The target is a RimI-like ribosomal protein S18 acetylase from Actinomycetes, possibly a single domain of the full protein. The site spans two helical stretches, with neighbouring strands and loops, and mixes charged side chains with nonpolar patches.

Target sequence: MLARVPPIRPARRDDVERMRAIERAAGEMFRPLGMDLVADDEPLPAAHIQKFVDDDRAWVAEVDGTVAGYLLAAVVDGEGHVEQVSVDPAFAGRRIGAALVEHAASRYGDLTLTTFRDVAWNGPYYERLGFRWSDDDEIGPELRAVREAERAHGLDRWPRGCMRRPSVPGATLAP

The binder is a nanobody, and it starts as: EVQLVESGGGVVQPGGSLRLSCVASRIDISYTRMAWYRQTPGNQRDWLATISRRGTLTYADSVKGRFTVSRDNAKNTVYLQMNSLRPEDTALYYCRDFNSEYWGQGTLVTVSS

This is the structural model for those sequences.
């Protein structure tokens, strides 16, 4: 069956609790990997997510009237940064994450994110979406501060890094 | 529209101290990343320090040990405590919410004898 691109829309304030539920459900996928710190991590507070919503930096994917995934964006070192992208595991395999990332790219151009190197739905997944790993000298001071906060939270117990997706991948698509 | 208003700058002798304030309006700084920068004429803004969503403090090497960031959510305010000031700390100082493109007017710090 050909993949259908789900509708992407701006998040609304009444989506916030559903977005938090998606984050809890997505986090449980890490538990079988022994990554209990990640699985037990609380979703962002509702008030924090509401700020992204109010600032027009949050989007959701709907499938048959149900919010199935979301993305939060920020600007870090002058580039779009995927603060969070999560898909309800019950809706896996429908290219929801790809649609959300592509929507963010259409808004911001180049994108950065931080992720685990070896988790199948993290680093390897983002590589298939056109992200590449950033070397240390490619990371600006704001993104470095993000990484320091993640390290302080204990996330570097597992290999982790920064990735970047250029807005014109491969230069062969230049207009 | 988001507004960030820096204050507390002034003239101080080397070795002195100043406390800068950044008062935010139209955003709630609770659980957001806030940062301090400085700029000298003809140069790019230099990142100095960040307070993360969870309260993690990160500093540039040039100011580590001398500058401290703190946040008062009830007053929607971020502070930069600057101690052991040096002439090279003379600059226009800015705060920023990582979530916005807004830069305020800044507050001038001059360190001279």
């Amino acid at each position: 069956m050909l993949a259908r691109v789900p509708p992407i829309r701006p998040a609304r304030r009444d989506d916030v609790e559903r977005m938090r539920a998606i984050e809890r459900a997505a986090g449980e996928m890490f538990r079988p990997l022994g990554m209990d710190l990640v699985a037990d991590d609380e979703p962002l507070p509702a008030a924090h997510i509401q700020k992204f919503v109010d600032d027009d930096r949050a989007w959701v994917a709907e499938v048959d009237g149900t919010v199935a995934g979301y993305l939060l964006a920020a600007v870090v070192d002058g580039e779009g940064h995927v603060e969070q992208v999560s898909v309800d595991p019950a809706f896996a395999g429908r290219r929801i994450g790809a649609a959300l990332v592509e929507h963010a790219a259409s808004r911001y151009g180049d994108l950065t994110l931080t992720t685990f190197r070896d988790v199948a739905w993290n680093g390897p997944y983002y590589e298939r979406l056109g992200f590449r790993w950033s070397d240390d000298d490619e990371i600006g001071p704001e993104l470095r501060a993000v990484r320091e906060a993640e390290r302080a939270h204990g996330l570097d117990r597992w290999p982790r890094g920064c990735m970047r997706r250029p807005s014109v991948p491969g230069a062969t698509l230049a207009p | 529209e988001v507004q960030l208003v820096e204050s507390g700058g002034g003239v101080v002798q080397p070795g002195g101290s100043l406390r800068l304030s950044c008062v935010a309006s139209r955003i709630d700084i609770s659980y957001t990343r806030m940062a301090w920068y400085r700029q000298t004429p003809g140069n790019q803004r230099d990142w100095l320090a960040t307070i993360s969503r969870r309260g993690t403090l990160t500093y540039a090497d040039s100011v580590k040990g001398r500058f401290t960031v703190s946040r008062d959510n009830a007053k929607n305010t971020v502070y930069l405590q600057m101690n052991s000031l040096r002439p090279e700390d003379t600059a226009l100082y800015y705060c920023r919410d990582f979530n916005s493109e807004y830069w305020g007017q800044g507050t001038l710090v001059t360190v001279s004898s």

All structures and outcomes here come from prediction, not measurement, and real binding may differ. Residues are numbered sequentially along each chain, not by an antibody scheme.

At the start, the binder's CDR1 lies against target His48 and Lys51, while CDR2 covers the helix running from target Pro141 to His153. CDR3 reaches target Arg57, Val75 and Glu142. Every substitution is in the binder and is judged against the current lead, initially the starting design.

What does Asn99Val, in CDR3, do to the starting design?

Result: Predicted binding is greatly improved, and this variant becomes the current lead. Asparagine made a backbone hydrogen bond to target Arg57, whereas valine rests against target Lys51 and Phe52. A nonpolar side chain probably suits the aromatic ring and the lysine's hydrocarbon stem. Binder Glu101 also gains a salt bridge to target Arg57, and binder Arg54 a hydrogen bond to target His153.

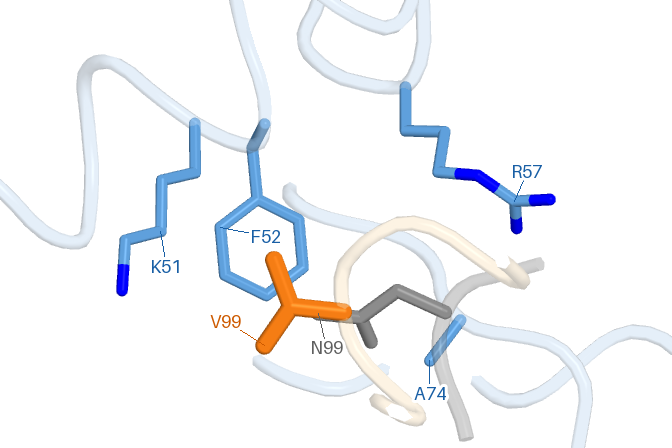
Asn99Val near target Lys51, Phe52 and Arg57, with the old side chain gray, the new one orange and target residues blue. Only one of the repeated predictions is pictured each time, with dashes for its possible hydrogen bonds; some don't hold up in repeat predictions, and the text doesn't count them.

How does the current lead respond to Arg33Lys in CDR1 with Arg54Ala in CDR2?

Result: The pair is expected to hurt badly. Arg33 formed a salt bridge with target Glu83 and touched Val146, while Arg54 paired with target Asp41 and contacted His153. Lysine keeps the charge with less reach, and alanine keeps neither. The variant cannot be placed reliably, so its contacts are unknown and neither change can be singled out.

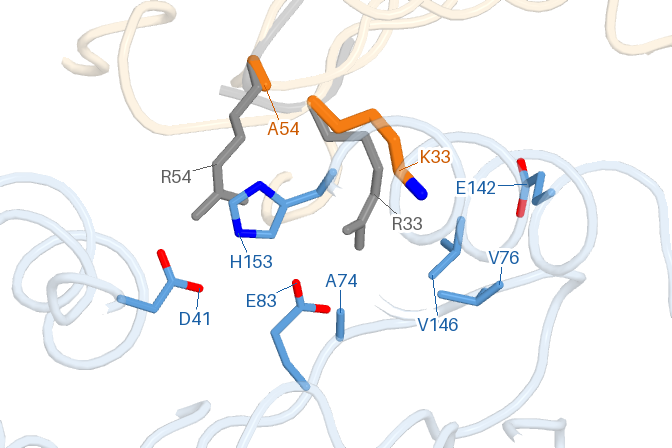
Arg33Lys and Arg54Ala, with target residues including Asp41, Glu83, Val146 and His153.

What follows from Thr32Ile in CDR1 with Phe98Leu in CDR3?

Result: The modelled interaction gets weaker. Thr32 lay against target His48 and Lys51, but isoleucine only grazes His48. Phe98 leaned on target Val76 and Glu142, while leucine merely brushes Ala74 and Val75. Either change could be responsible.

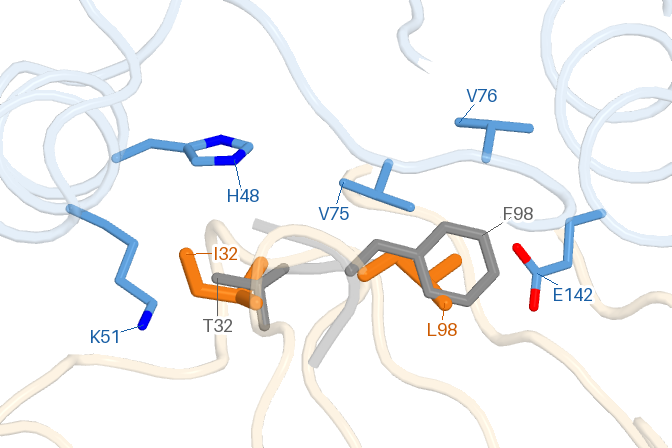
Thr32Ile and Phe98Leu, with target His48, Lys51, Val75, Val76 and Glu142.

What is the effect of Arg53Lys in CDR2 with Glu101Tyr in CDR3?

Result: Predicted binding is sharply reduced. Arg53 sat against target Leu44 and His48, and Glu101 touched target Val75 and paired with Arg57. Tyrosine cannot form that salt bridge, a plausible cost, but the prediction finds no dependable arrangement in which to examine either change.

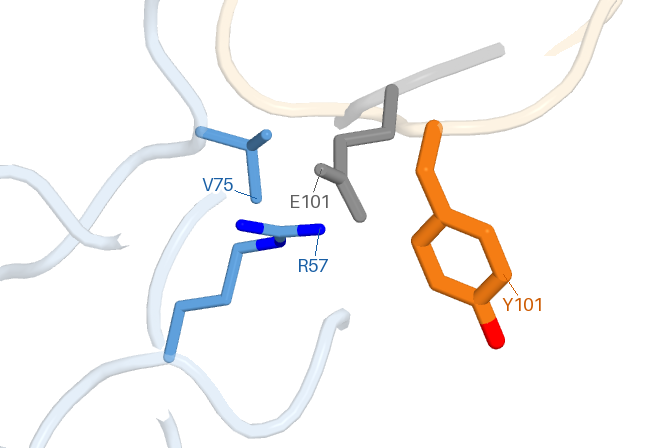
Glu101Tyr, with target Arg57 and Val75.

How do Phe98Thr and Glu101Met, both in CDR3, compare with the current lead?

Result: Together they are expected to hurt. Threonine trades the ring's contacts with target Val76 and Glu142 for a faint touch on Ala74 and Val75. Methionine still meets target Val75 but, being neutral, loses the salt bridge to Arg57. This suggests a role for the acid at 101, though the trial does not isolate it.

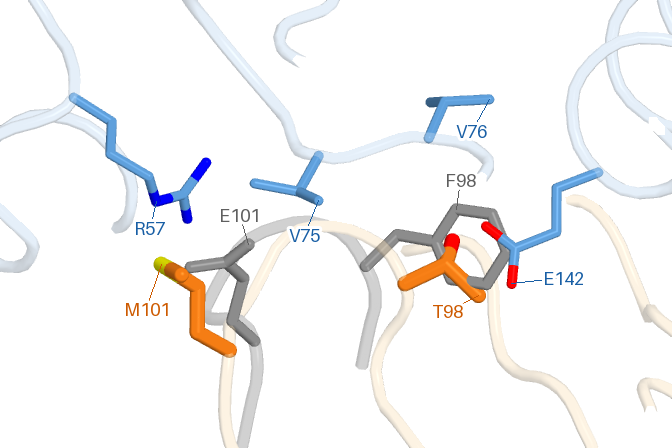
Phe98Thr and Glu101Met, with target Arg57, Val75, Val76 and Glu142.

What happens with Asp28Ser in CDR1 and Phe98Gly in CDR3?

Result: The modelled interaction gets stronger, and both substitutions enter the current lead. Asp28 only skimmed target Lys51, and serine has no persistent contact. Glycine gives up target Val76 and Glu142, just as leucine and threonine did, so the contacts do not explain the gain. Glycine might let the loop adopt a more comfortable shape.

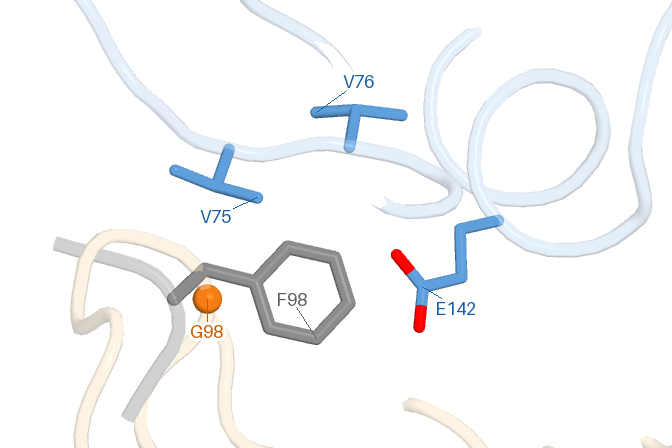
Phe98Gly, with target Val75, Val76 and Glu142.

Where do Ile27Lys and Arg33Met, both in CDR1, leave the design?

Result: Predicted binding falls steeply. Ile27 lay on target Lys51, so a lysine here could bring like charges together. Methionine cannot replace the salt bridge from Arg33 to target Glu83. Both explanations are inferences, since the modelled complex is too uncertain to read.

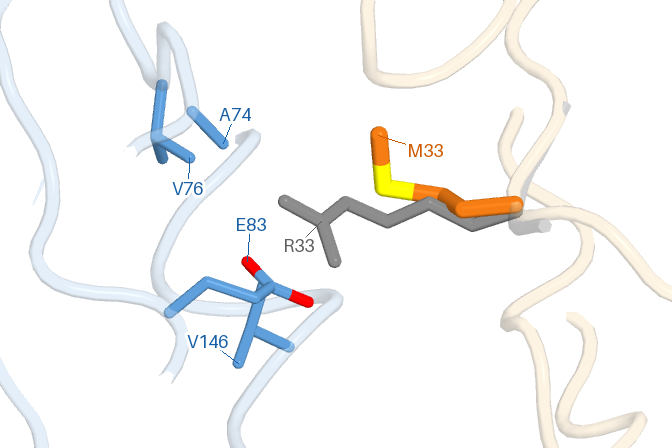
Arg33Met, with target Ala74, Val76, Glu83 and Val146.

What comes of Thr32Asp in CDR1 with Arg54Gly in CDR2?

Result: Predicted binding is essentially unchanged, and the current lead stays. Threonine had only slight contact with target His48, whereas aspartate forms a salt bridge with Lys51, which binder Asp97 lets go. Glycine loses the arginine's contacts with target Asp41 and His153. A gain at one position may be offsetting a loss at the other.

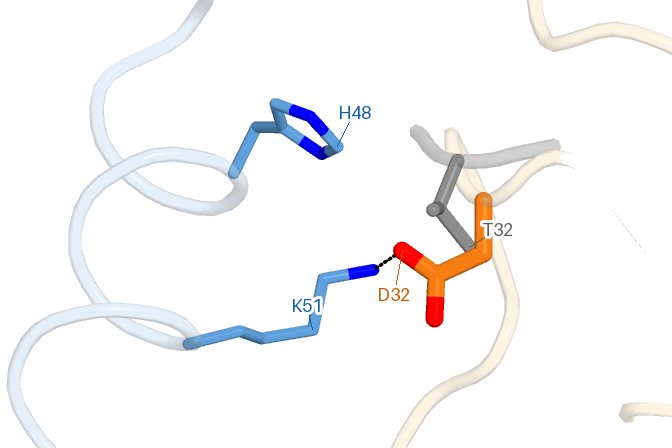
Thr32Asp, with target His48 and Lys51.

What does Arg33Met do by itself?

Result: The modelled interaction gets much weaker. Methionine touches target Glu142 in place of Glu83 and Val146, and the binder shifts. Binder Arg53 takes over the pairing with Glu83, while binder Tyr31, Trp47 and Arg54 lose contact with target Pro45, Glu142 and His153, respectively. Arg33 therefore appears to hold the binder in position, and its removal could account for the loss seen with Ile27Lys.

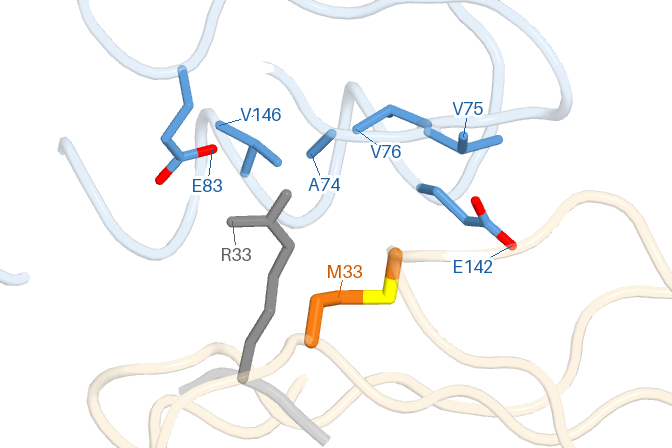
Arg33Met, with target residues including Glu83, Glu142 and Val146.

How does the design fare with Thr56Ile in CDR2 and Gly98Leu in CDR3?

Result: This combination is expected to hurt a great deal. Thr56 fitted against target Glu148, Ala149 and Ala152, and Gly98 lay lightly beside target Ala74 and Val75. Both replacements add bulk and might crowd the interface, but no trustworthy structure emerges to show which matters.

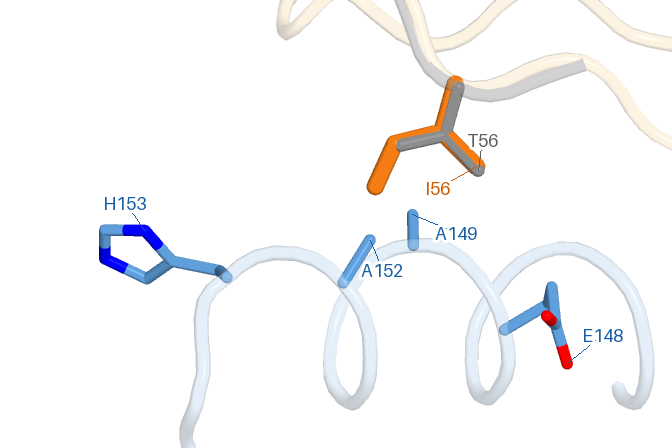
Thr56Ile, with target Glu148, Ala149, Ala152 and His153.

What if CDR2 takes both Arg53Ser and Arg54Gly?

Result: Predicted binding is heavily reduced. Arg53 loosely touched target Leu44, Pro45 and His48, while Arg54 engaged target Asp41 and His153. The variant has no reliable placement. Since Arg54Gly was tolerated alongside Thr32Asp, the cause may be the serine, the loss of both positive charges, or the absence of that aspartate.

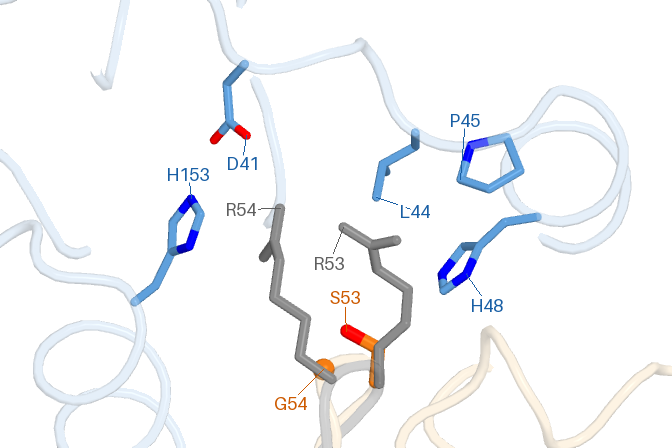
Arg53Ser and Arg54Gly, with target Asp41, Leu44, Pro45, His48 and His153.

What does Thr50Glu change in CDR2?

Result: The modelled interaction weakens drastically. Threonine sat against target Ala145. Glutamate probably forces a longer, charged side chain into this nonpolar contact, close to the like charge of target Glu142, although the complex is too uncertain to confirm this.

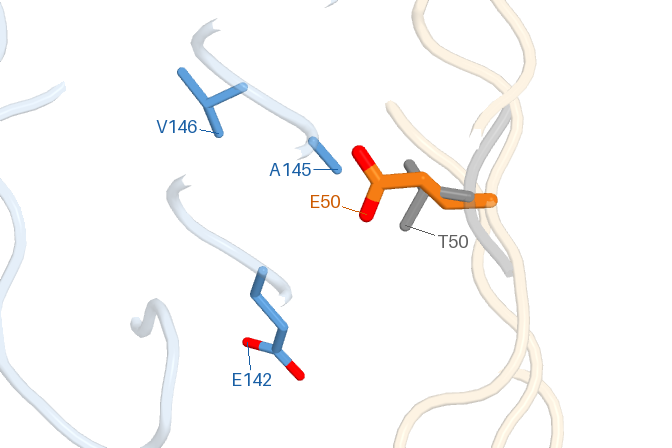
Thr50Glu, with target Glu142, Ala145 and Val146.

How does Thr32Asp perform when paired with Arg53His?

Result: Predicted binding is improved, and the current lead takes both substitutions. Aspartate turns a glancing contact into a hydrogen bond with target His48 and a salt bridge with Lys51. Histidine lacks even the arginine's loose contacts. As in the earlier Thr32Asp variant, the backbone of binder Ser28 bonds to target Lys51, and binder Tyr102 to target Asp55. Binder Arg54 loses its salt bridge to target Asp41. The contacts point toward the aspartate, but this pair cannot apportion the credit.

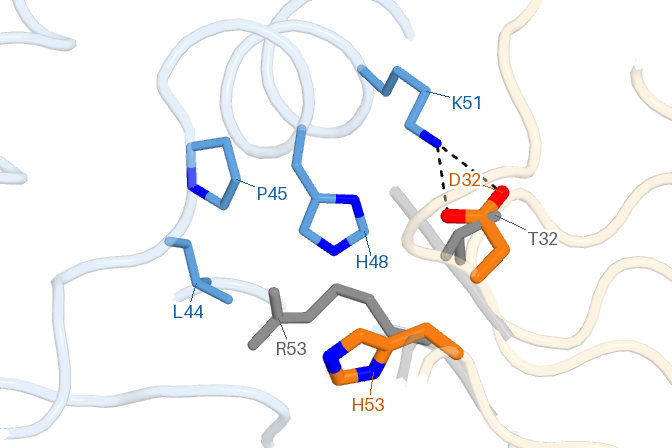
Thr32Asp and Arg53His, with target Leu44, Pro45, His48 and Lys51.

What results from Ser28Ile in CDR1 with Arg54His in CDR2?

Result: A large drop in binding is predicted. Isoleucine keeps the backbone hydrogen bond to target Lys51, while histidine loses the arginine's contact with target His153. That loss may contribute, but glycine at 54 was tolerated in another setting, so the contacts do not fully explain the drop.

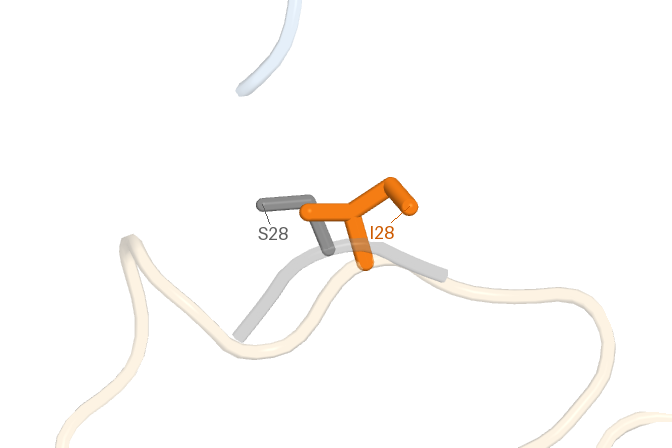
A close-up of Ser28Ile, with no target residue near enough to be drawn.

What about Ser28Asp, which restores the starting residue?

Result: It is expected to make little difference, and serine stays. Both residues bond to target Lys51 through the backbone, which is probably why the swap matters little. This suggests that Phe98Gly drove the earlier gain with Asp28Ser, though the surrounding sequence has since changed.

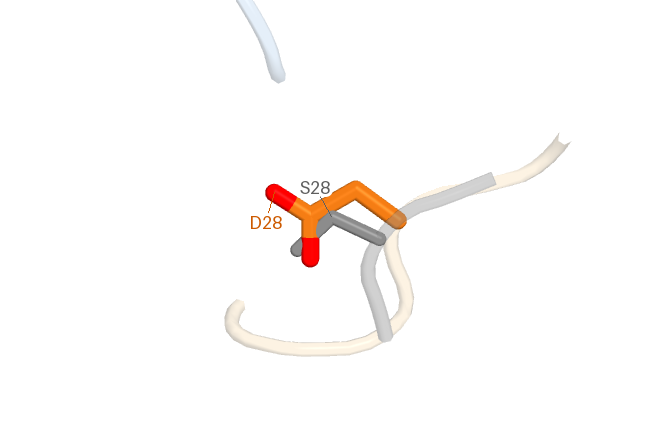
A close-up of Ser28Asp, with no target residue near enough to be drawn.

What is the effect of Gly98Asp in CDR3?

Result: The modelled interaction becomes far weaker. Glycine only brushed target Ala74 and Val75, and the variant cannot be positioned with confidence. Aspartate may be repelled by nearby target Glu142, or may restrict the loop. Bulk alone is an unlikely explanation, since earlier leads accommodated phenylalanine here.

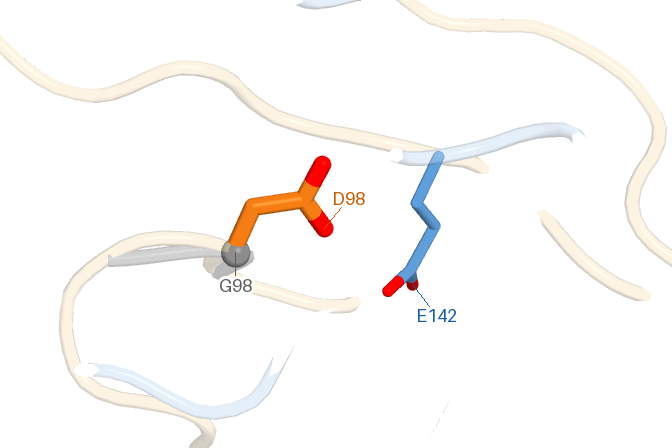
Gly98Asp, with target Glu142.

What does Asp32Ser do in CDR1?

Result: Predicted binding is greatly reduced. Serine hydrogen-bonds to target Lys51 but loses the salt bridge and the bond to His48, and binder Ser28 releases Lys51. Restored salt bridges from binder Asp97 to target Lys51 and from binder Arg54 to target Asp41 do not compensate. This single substitution supports aspartate as an important part of the current lead.

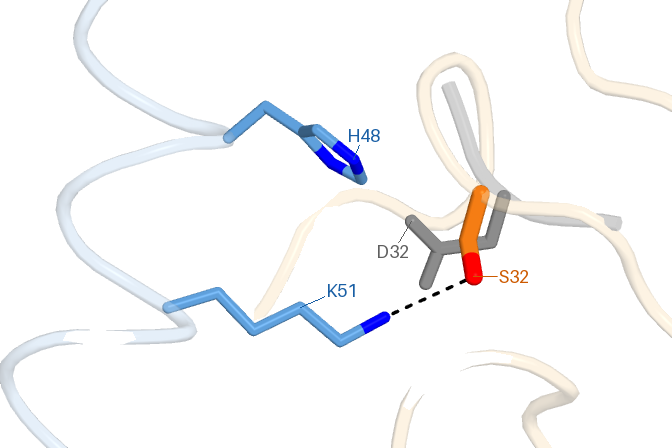
Asp32Ser, with target His48 and Lys51.

The best design overall carries Asp28Ser, Thr32Asp, Arg53His, Phe98Gly and Asn99Val. Its interface is modelled with confidence, and its predicted binding is far better than at the start.

Final sequence: EVQLVESGGGVVQPGGSLRLSCVASRISISYDRMAWYRQTPGNQRDWLATISHRGTLTYADSVKGRFTVSRDNAKNTVYLQMNSLRPEDTALYYCRDGVSEYWGQGTLVTVSS

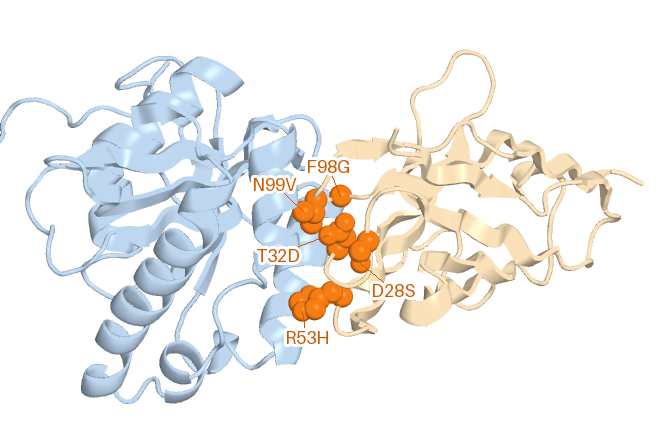
The final complex, with the target pale blue, the binder pale orange and side chains that differ from the start as orange spheres.

Against this target, the predictions favor aspartate at binder position 32 for target His48 and Lys51, arginine at 33 for target Glu83, and nonpolar valine at 99 for target His48 and Phe52. They also favor small, uncharged threonine at 50 against target Ala145, and glycine at 98. Each of these positions is supported by a single substitution.

Evidence from paired changes is less direct, but favors keeping binder Glu101 by target Arg57 and Val75, Thr56 on the target helix, and Arg54 against target His153. Binder Tyr37 and Arg96 engage target Glu142 but are untested, while position 28 accepts serine or aspartate. The predictions argue against acids at 50 or 98, against removing the charge at 32 or 33, and against changing both CDR2 arginines to small residues.